Biochemist: The target is a universal stress protein, with this sequence: MYKRILVPTDGSEITAKAVQTALELAQLAGAELFVIGVKEPFPYSAISEMQPVPPQEFYDAQERIASSRVKAVIEAAGAVKVPCSGHTIEALHPWEAIIEHATNQNCDLIVMASHGRRGVSALLLGSETQKVLTHSTLPVLVVR

The starting minibinder is: QDEPILYNMPIKFSDNVTMELKIYDYEDDGDGDPDVADAELTLRDKKTGKVLKTYSAILKIIQ

This is the structural model for those sequences.
């Protein structure tokens, strides 16, 4: 029986589908929802003559965007009477932070997208999703 | 093996809802070792038997 469901989001359509699925499951189960707003890490491999300066505004914008996405999910959950709390992560390895937060919050299910904003098609798993599947000690449901 | 492994695993999802899993072949998804399967999930009202939701998803199963 599932009572504490974790869902990461990065604002993409595929993660929005994952959030909607998690909300529906939580409504049907009478469960709490835990949302993690995922920020993209800065792509240090992309530093070049064409992009020579690490943009500090990149980090500020990602924090603001992730916090706004978390707030939107909390509001959507409230509209359907699902208890929901939120957290943002600033890790280079979001998969590790996702698993750690799920453990710390005693979650019993992780619902997540097959990929993130910059991922491939829904038929292929993104690297973060693959890592969660590999390392999770909790059941994982991957939305395509 | 060529035969699909089909689990019909009714899980108590809530007091009023069952979740039925139709699981196809355990496969190695190319990352070495996850116990991951394609699944069809059917959530059904326990009292009426009506289908409430269906999902097609990839599922990691904890044994």
């Amino acid at each position: 029986m599932y009572k504490r469901i974790l869902v990461p989001t990065d604002g993409s359509e595929i993660t929005a589908k994952a959030v909607q699925t998690a909300l529906e499951l939580a409504q049907l189960a009478g469960a709490e929802l835990f949302v993690i707003g995922v920020k993209e890490p800065f792509p240090y491999s992309a530093i070049s003559e064409m992009q020579p300066v690490p943009p500090q505004e990149f980090y500020d914008a990602q924090e603001r965007i992730a916090s706004s996405r978390v707030k939107a999910v909390i509001e959507a959950a409230g509209a359907v009477k699902v208890p929901c709390s939120g957290h943002t992560i600033e890790a280079l390895h979001p998969w590790e932070a996702i698993i750690e937060h799920a453990t710390n919050q005693n979650c019993d299910l992780i619902v997540m997208a097959s990929h993130g904003r910059r991922g491939v098609s829904a038929l292929l798993l993104g690297s973060e999703t693959q890592k969660v599947l590999t390392h999770s000690t909790l059941p994982v449901l991957v939305v395509r | 093996q060529d035969e699909p492994i089909l689990y019909n695993m009714p899980i108590k999802f809530s007091d009023n809802v069952t979740m039925e899993l139709k699981i196809y072949d355990y496969e190695d998804d190319g990352d070495g070792d996850p116990d991951v399967a394609d699944a069809e999930l059917t959530l059904r009202d326990k009292k009426t038997g009506k289908v409430l939701k269906t999902y097609s998803a990839i599922l990691k199963i904890i044994q």

Structural biologist: Every structure and outcome here is computed, with no experiment to confirm it.

Biochemist: What would you expect from D31N in the binder?

Structural biologist: Expect roughly unchanged binding. The binder's Asp31 sits in a loop with no lasting target contact, and Asn makes none either, so the charge seems unimportant. The starting design remains the parent sequence, the best so far, on which each candidate is built and against which it is judged.

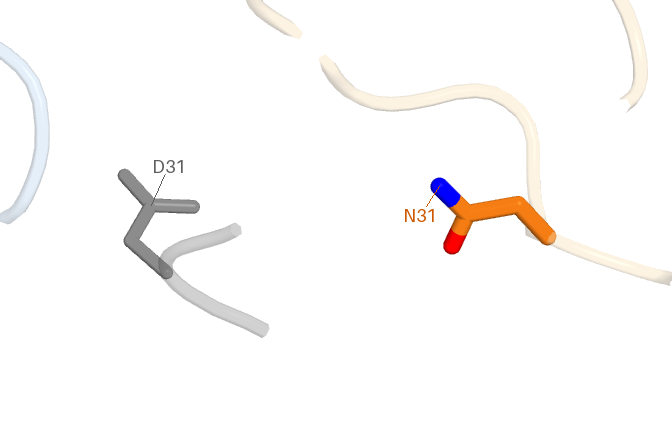
D31N, with the old side chain gray and the new one orange; target residues, blue in these close-ups, are too distant to appear. Each close-up shows one of several predicted models, with close polar atoms joined by dashes; the description keeps to bonds found in a majority of the models.

Biochemist: How do you rate P34G?

Structural biologist: Most likely neutral for predicted binding. The binder's loop residue Pro34 only grazes the target's Thr134, and Gly loses that touch. Neither the contact nor proline's rigidity appears to matter much, and the parent sequence stays.

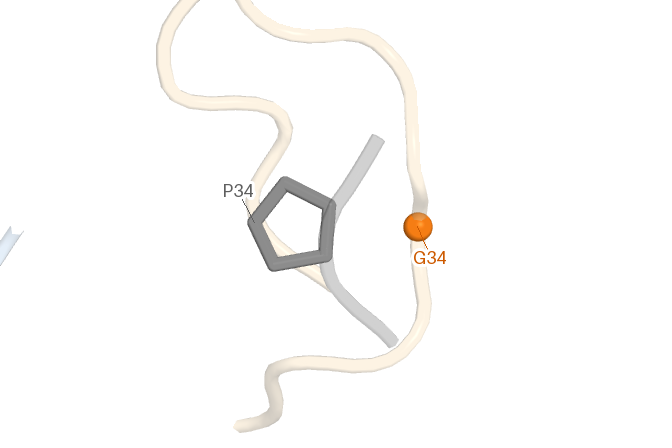
P34G, with no target residue near enough to draw.

Biochemist: Tell me whether V17T/L59Y raises binding.

Structural biologist: It doesn't; predicted binding falls sharply, so both are dropped. In the parent sequence, Val17 on strand 2 rests against the target's Leu28, and Leu59 on strand 4 against its Leu141. Each substitution brings a hydroxyl to a greasy contact, which could be costly, but the candidate has no reliable placement and I can't divide the blame.

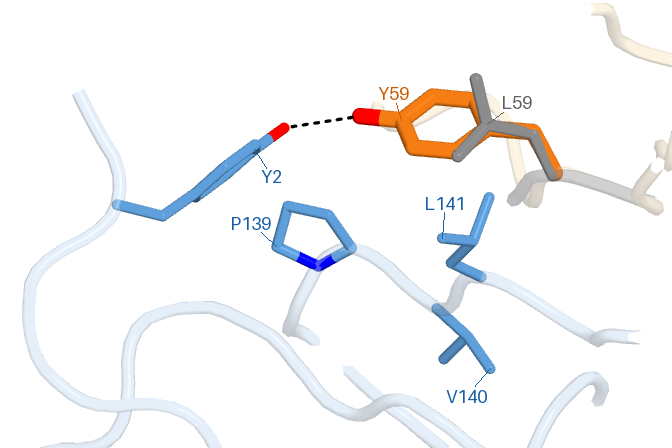
L59Y beside the target's Tyr2, Pro139, Val140 and Leu141.

Biochemist: Is D38E/L52Q likely to strengthen binding?

Structural biologist: No, it is predicted to weaken it greatly, and we discard it. The binder's Asp38, on strand 3, forms a salt bridge with the target's Arg144, while its Leu52, on strand 4, brushes the target's Leu28. Glu keeps the charge but reaches farther, and Gln makes a nonpolar position polar. With the pose now uncertain, either could be responsible.

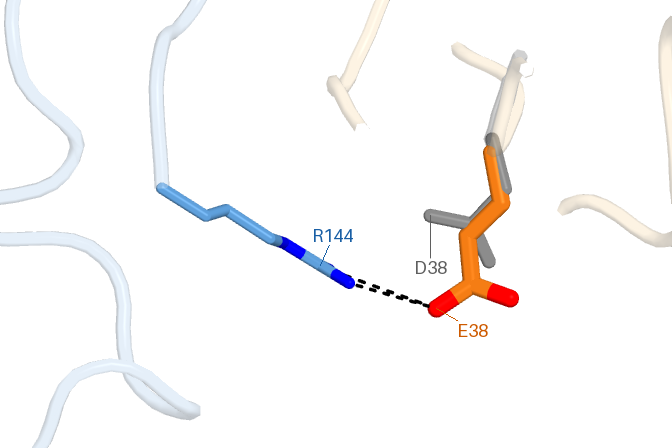
D38E near the target's Arg144.

Biochemist: What should I expect with L43A?

Structural biologist: Expect much weaker binding, with no dependable pose, so the parent sequence keeps Leu43. That strand 3 side chain leans on Leu28 in a target helix. Ala is probably too short to cover that surface, and since it is the only substitution, the position evidently matters.

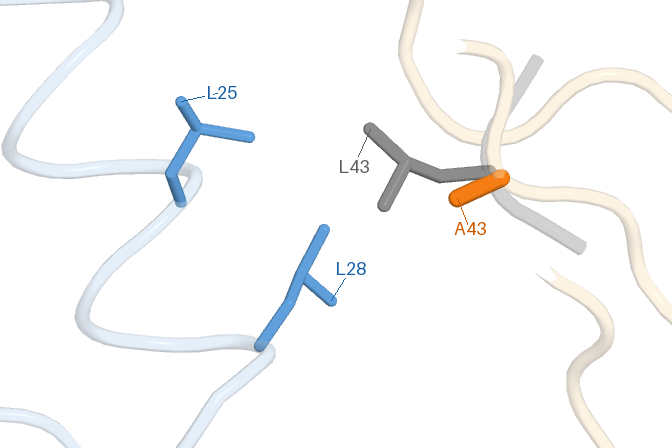
L43A overlaid on the earlier pose, with the target's Leu25 and Leu28.

Biochemist: Rate L52G/A57L for me.

Structural biologist: Very harmful to predicted binding, so it is set aside. Both sit on the binder's strand 4. Gly removes Leu52's light touch on the target's Leu28 and may loosen the strand, while Leu adds bulk where Ala57 already meets the target's Leu141. The modelled pose is too doubtful to separate these explanations.

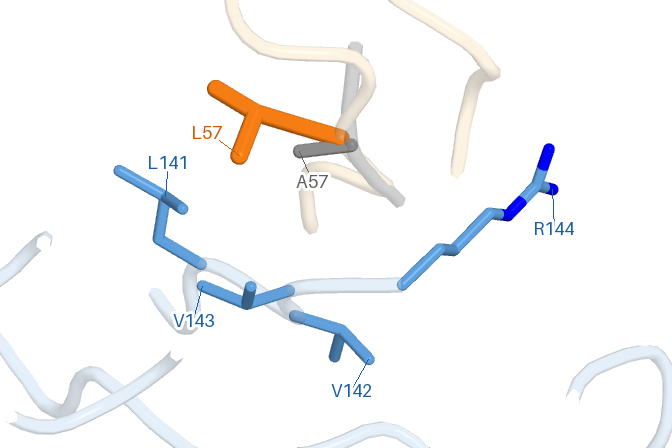
A57L alongside the target's Leu141, Val142, Val143 and Arg144.

Biochemist: Does L59A/K60R raise binding?

Structural biologist: It doesn't; it lowers predicted binding steeply, and neither is kept. The binder's Lys60 pairs its backbone with the target's Val140, lies against that residue and Leu133, and hydrogen-bonds to the backbone of the target's Leu133, Thr134 and Ser136. Arg's broader tip may fit that site poorly, or Ala59 may leave the target's Leu141 uncovered. No trustworthy pose emerges to tell us which.

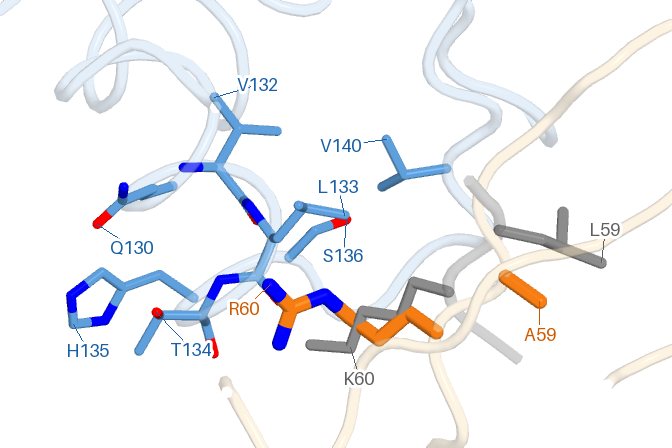
L59A/K60R overlaid on the earlier pose, near target residues including Leu133, Thr134, Ser136 and Val140.

Biochemist: Is D29S/L43I likely to help?

Structural biologist: No, predicted binding is weaker and the pose uncertain, so the parent sequence stands. The binder's Asp29 is a loop residue without a stable target contact, which makes position 43 the likelier cause, though that is unproven. Ile branches closer to the backbone than Leu and may meet the target's Leu28 less well.

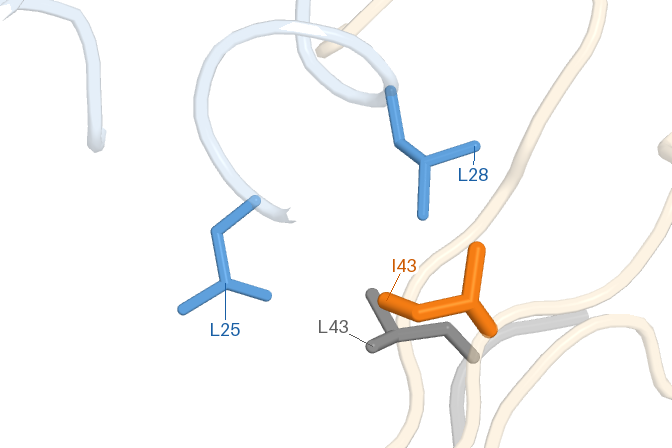
L43I facing the target's Leu25 and Leu28.

Biochemist: What would you expect from L41M?

Structural biologist: Expect about the same binding. On the binder's strand 3, Leu41 only skims the target's Leu141, whereas the more flexible Met settles against it. The fuller contact brings no clear predicted gain, so Leu stays.

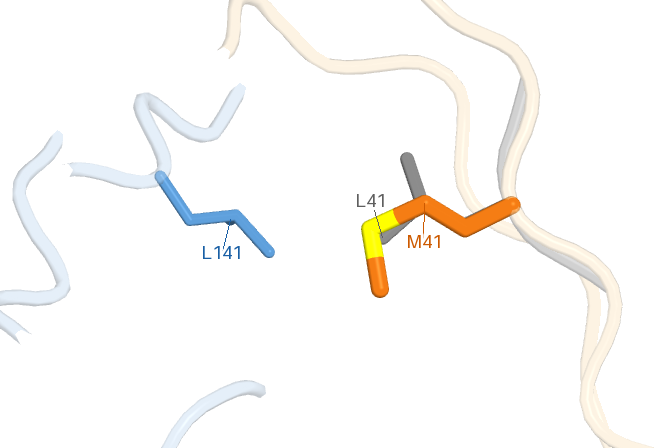
L41M next to the target's Leu141.

Biochemist: How does I58Y rate?

Structural biologist: Harmful to predicted binding, and it is not adopted. The binder's Ile58 pairs its strand 4 backbone with the target's Val142 and nestles among that residue, Leu125 and Arg144. Tyr leaves the pose unresolved; I infer that a long, polar-tipped ring suits this spot less than a compact branched side chain.

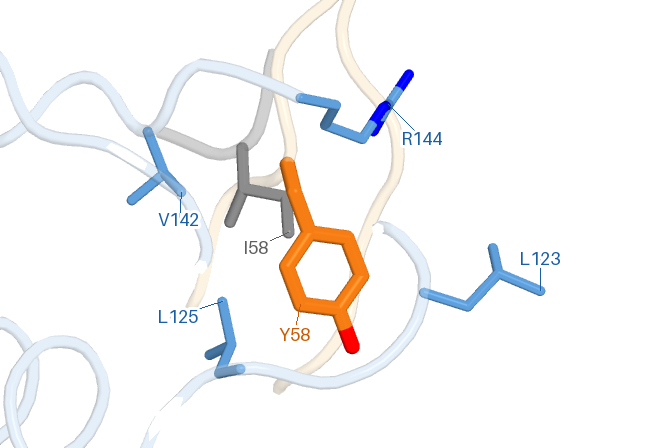
I58Y among the target's Leu123, Leu125, Val142 and Arg144.

Biochemist: Say whether I11L/D38A raises binding.

Structural biologist: It doesn't; predicted binding is flat, and the parent sequence is unchanged. Neither Ile nor Leu at binder position 11, on strand 1, holds a target contact. Ala38 gives up the salt bridge and hardly reaches the target's Arg144, so the bridge looks dispensable. The earlier D38E/L52Q loss probably needs another explanation, such as Glu's length or the loss of Leu52.

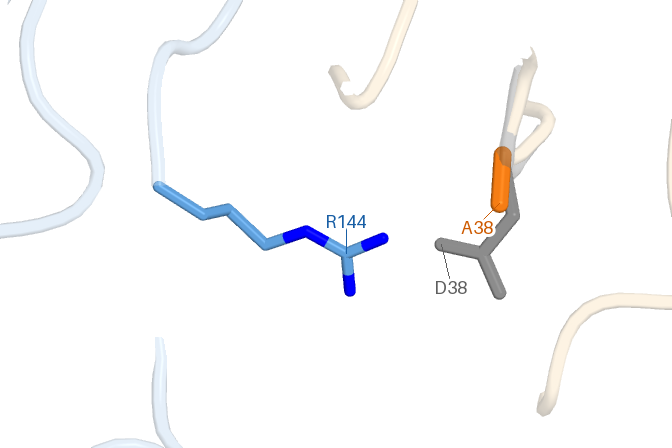
D38A opposite the target's Arg144.

Biochemist: Is L41I/A57L likely to strengthen binding?

Structural biologist: No, it is predicted to weaken it, and we leave it. The binder's Ile41 skims the target's Leu141 as Leu41 does, and its Leu57 meets that residue as Ala57 does, so the contacts don't explain the loss. Both candidates containing A57L fare worse, which hints at crowding, but neither isolates it.

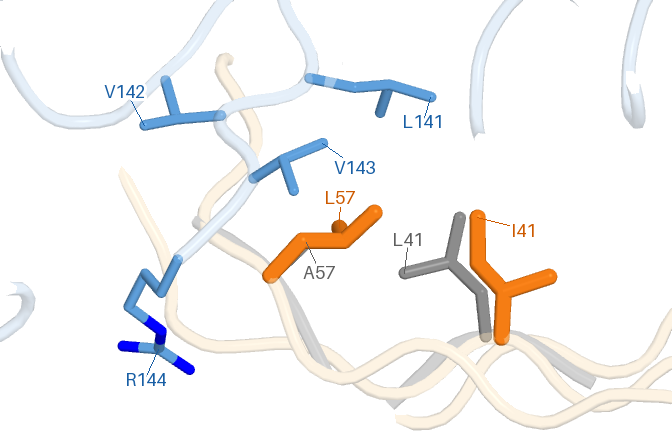
L41I/A57L by the target's Leu141, Val142, Val143 and Arg144.

Biochemist: What do you expect of K12Y/I61L?

Structural biologist: Expect little change in binding. On the binder's strand 1, Lys12 just reaches the target's Met1, and Tyr lies more fully against it. Binder loop position 61 has no persistent target contact with either Ile or Leu. Neither substitution is carried forward.

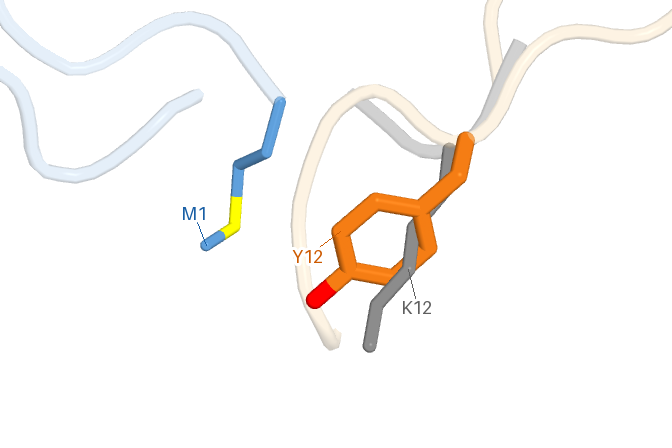
K12Y from K12Y/I61L, beside the target's Met1.

Biochemist: And your rating of K12Y/P34G?

Structural biologist: Neutral for predicted binding, so the parent sequence holds. The binder's Tyr12 again rests on the target's Met1, and its Gly34 loses the faint contact with the target's Thr134. Since P34G alone is neutral, covering this chain end appears to add little.

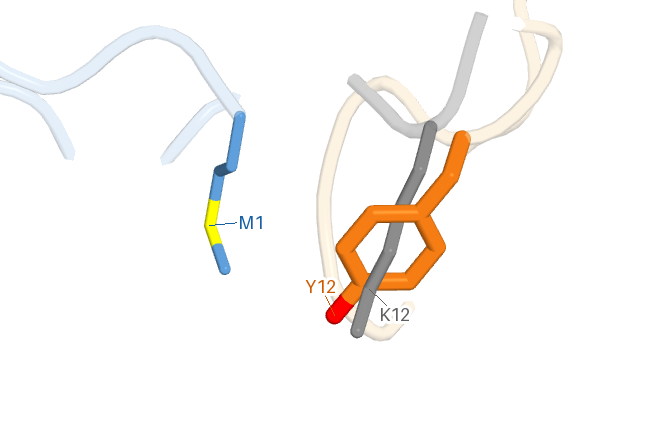
K12Y from K12Y/P34G, with the target's Met1.

Biochemist: Does L43F/L59F raise binding?

Structural biologist: It does, in the prediction, and this candidate becomes the parent sequence. The binder's Phe43 covers the target's Leu25 as well as Leu28, and its Phe59 extends from the target's Leu141 to Pro139 and Val140. Broad nonpolar rings plausibly fill these patches better, though neither can be credited alone. Elsewhere, the binder's Phe13 gains a backbone hydrogen bond with the target's Tyr2, while its Ile58 loses contact with the target's Arg144 and its Lys60 loses the bond to the target's Thr134.

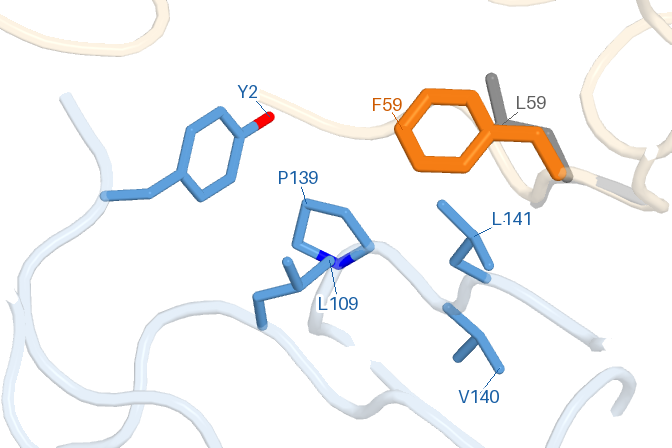
L59F amid the target's Tyr2, Leu109, Pro139, Val140 and Leu141.

Biochemist: Is K22H likely to strengthen binding?

Structural biologist: Yes, the predicted gain is large, and it joins the parent sequence. Yet binder position 22, on strand 2, makes no sustained target contact as Lys or His. The binder's Leu41 now sits against the target's Leu141, and its Lys60 recovers the backbone bond to the target's Thr134. The effect may be indirect, through the binder's own sheet, but the contacts don't really account for its size.

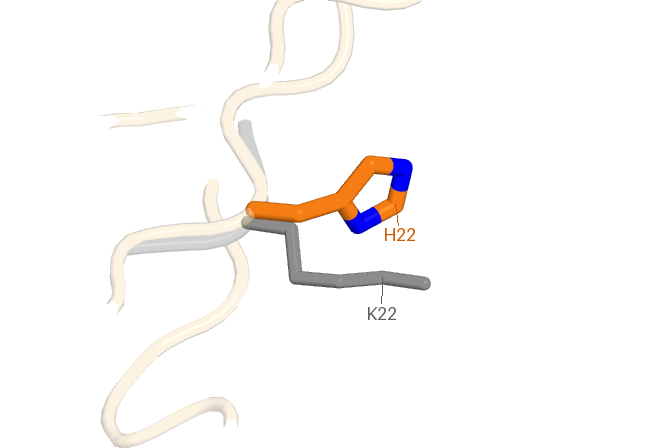
K22H, with no target residue close enough to show.

Biochemist: Which design is best overall?

Structural biologist: The one carrying K22H/L43F/L59F, which has a confidently modelled interface and far better predicted binding than the start: QDEPILYNMPIKFSDNVTMELHIYDYEDDGDGDPDVADAELTFRDKKTGKVLKTYSAIFKIIQ

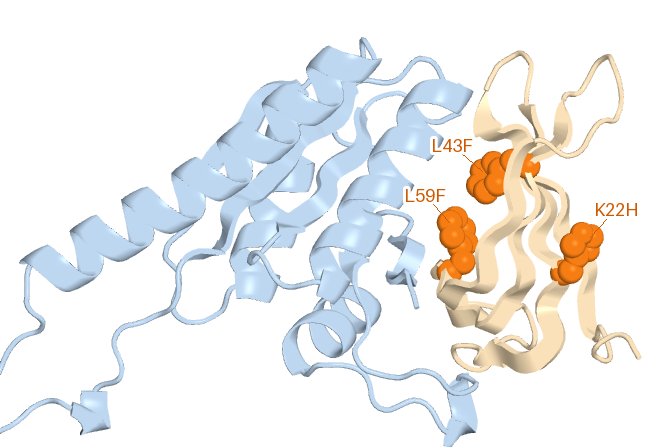
The final complex, with the target pale blue, the binder pale orange and the substituted side chains as orange spheres.

Biochemist: So what does this target want from a binder?

Structural biologist: The predictions favor an edge strand with nonpolar side chains around it. Binder positions 58 and 60 pair their backbones with the target's Val142 and Val140. Position 58 prefers compact Ile to Tyr, and Lys60 also bonds to the backbone around the target's Leu133 to Ser136. Nearby, small Ala57 and aromatic Phe59 cover the target's Leu141, and the binder's Ile62 lies along the target's Thr137 to Pro139.

The target's helical patch at Leu25 and Leu28 is met by large hydrophobic groups, the binder's Phe13 and Phe43, with its Tyr55 contacting the target's Thr21, Glu24 and Leu25. Away from the interface, His is favored at binder position 22, for unclear reasons.

The models offer little reward for the salt bridge to the target's Arg144, for extra contact with its Met1, or for the loop changes tried at binder positions 31, 34 and 61. In the binder, they argue against Ala at 43 and Tyr at 58. More tentatively, because these come only in pairs, they disfavor Ile at 43, Gly or Gln at 52, Leu at 57, and Ala or Tyr at 59.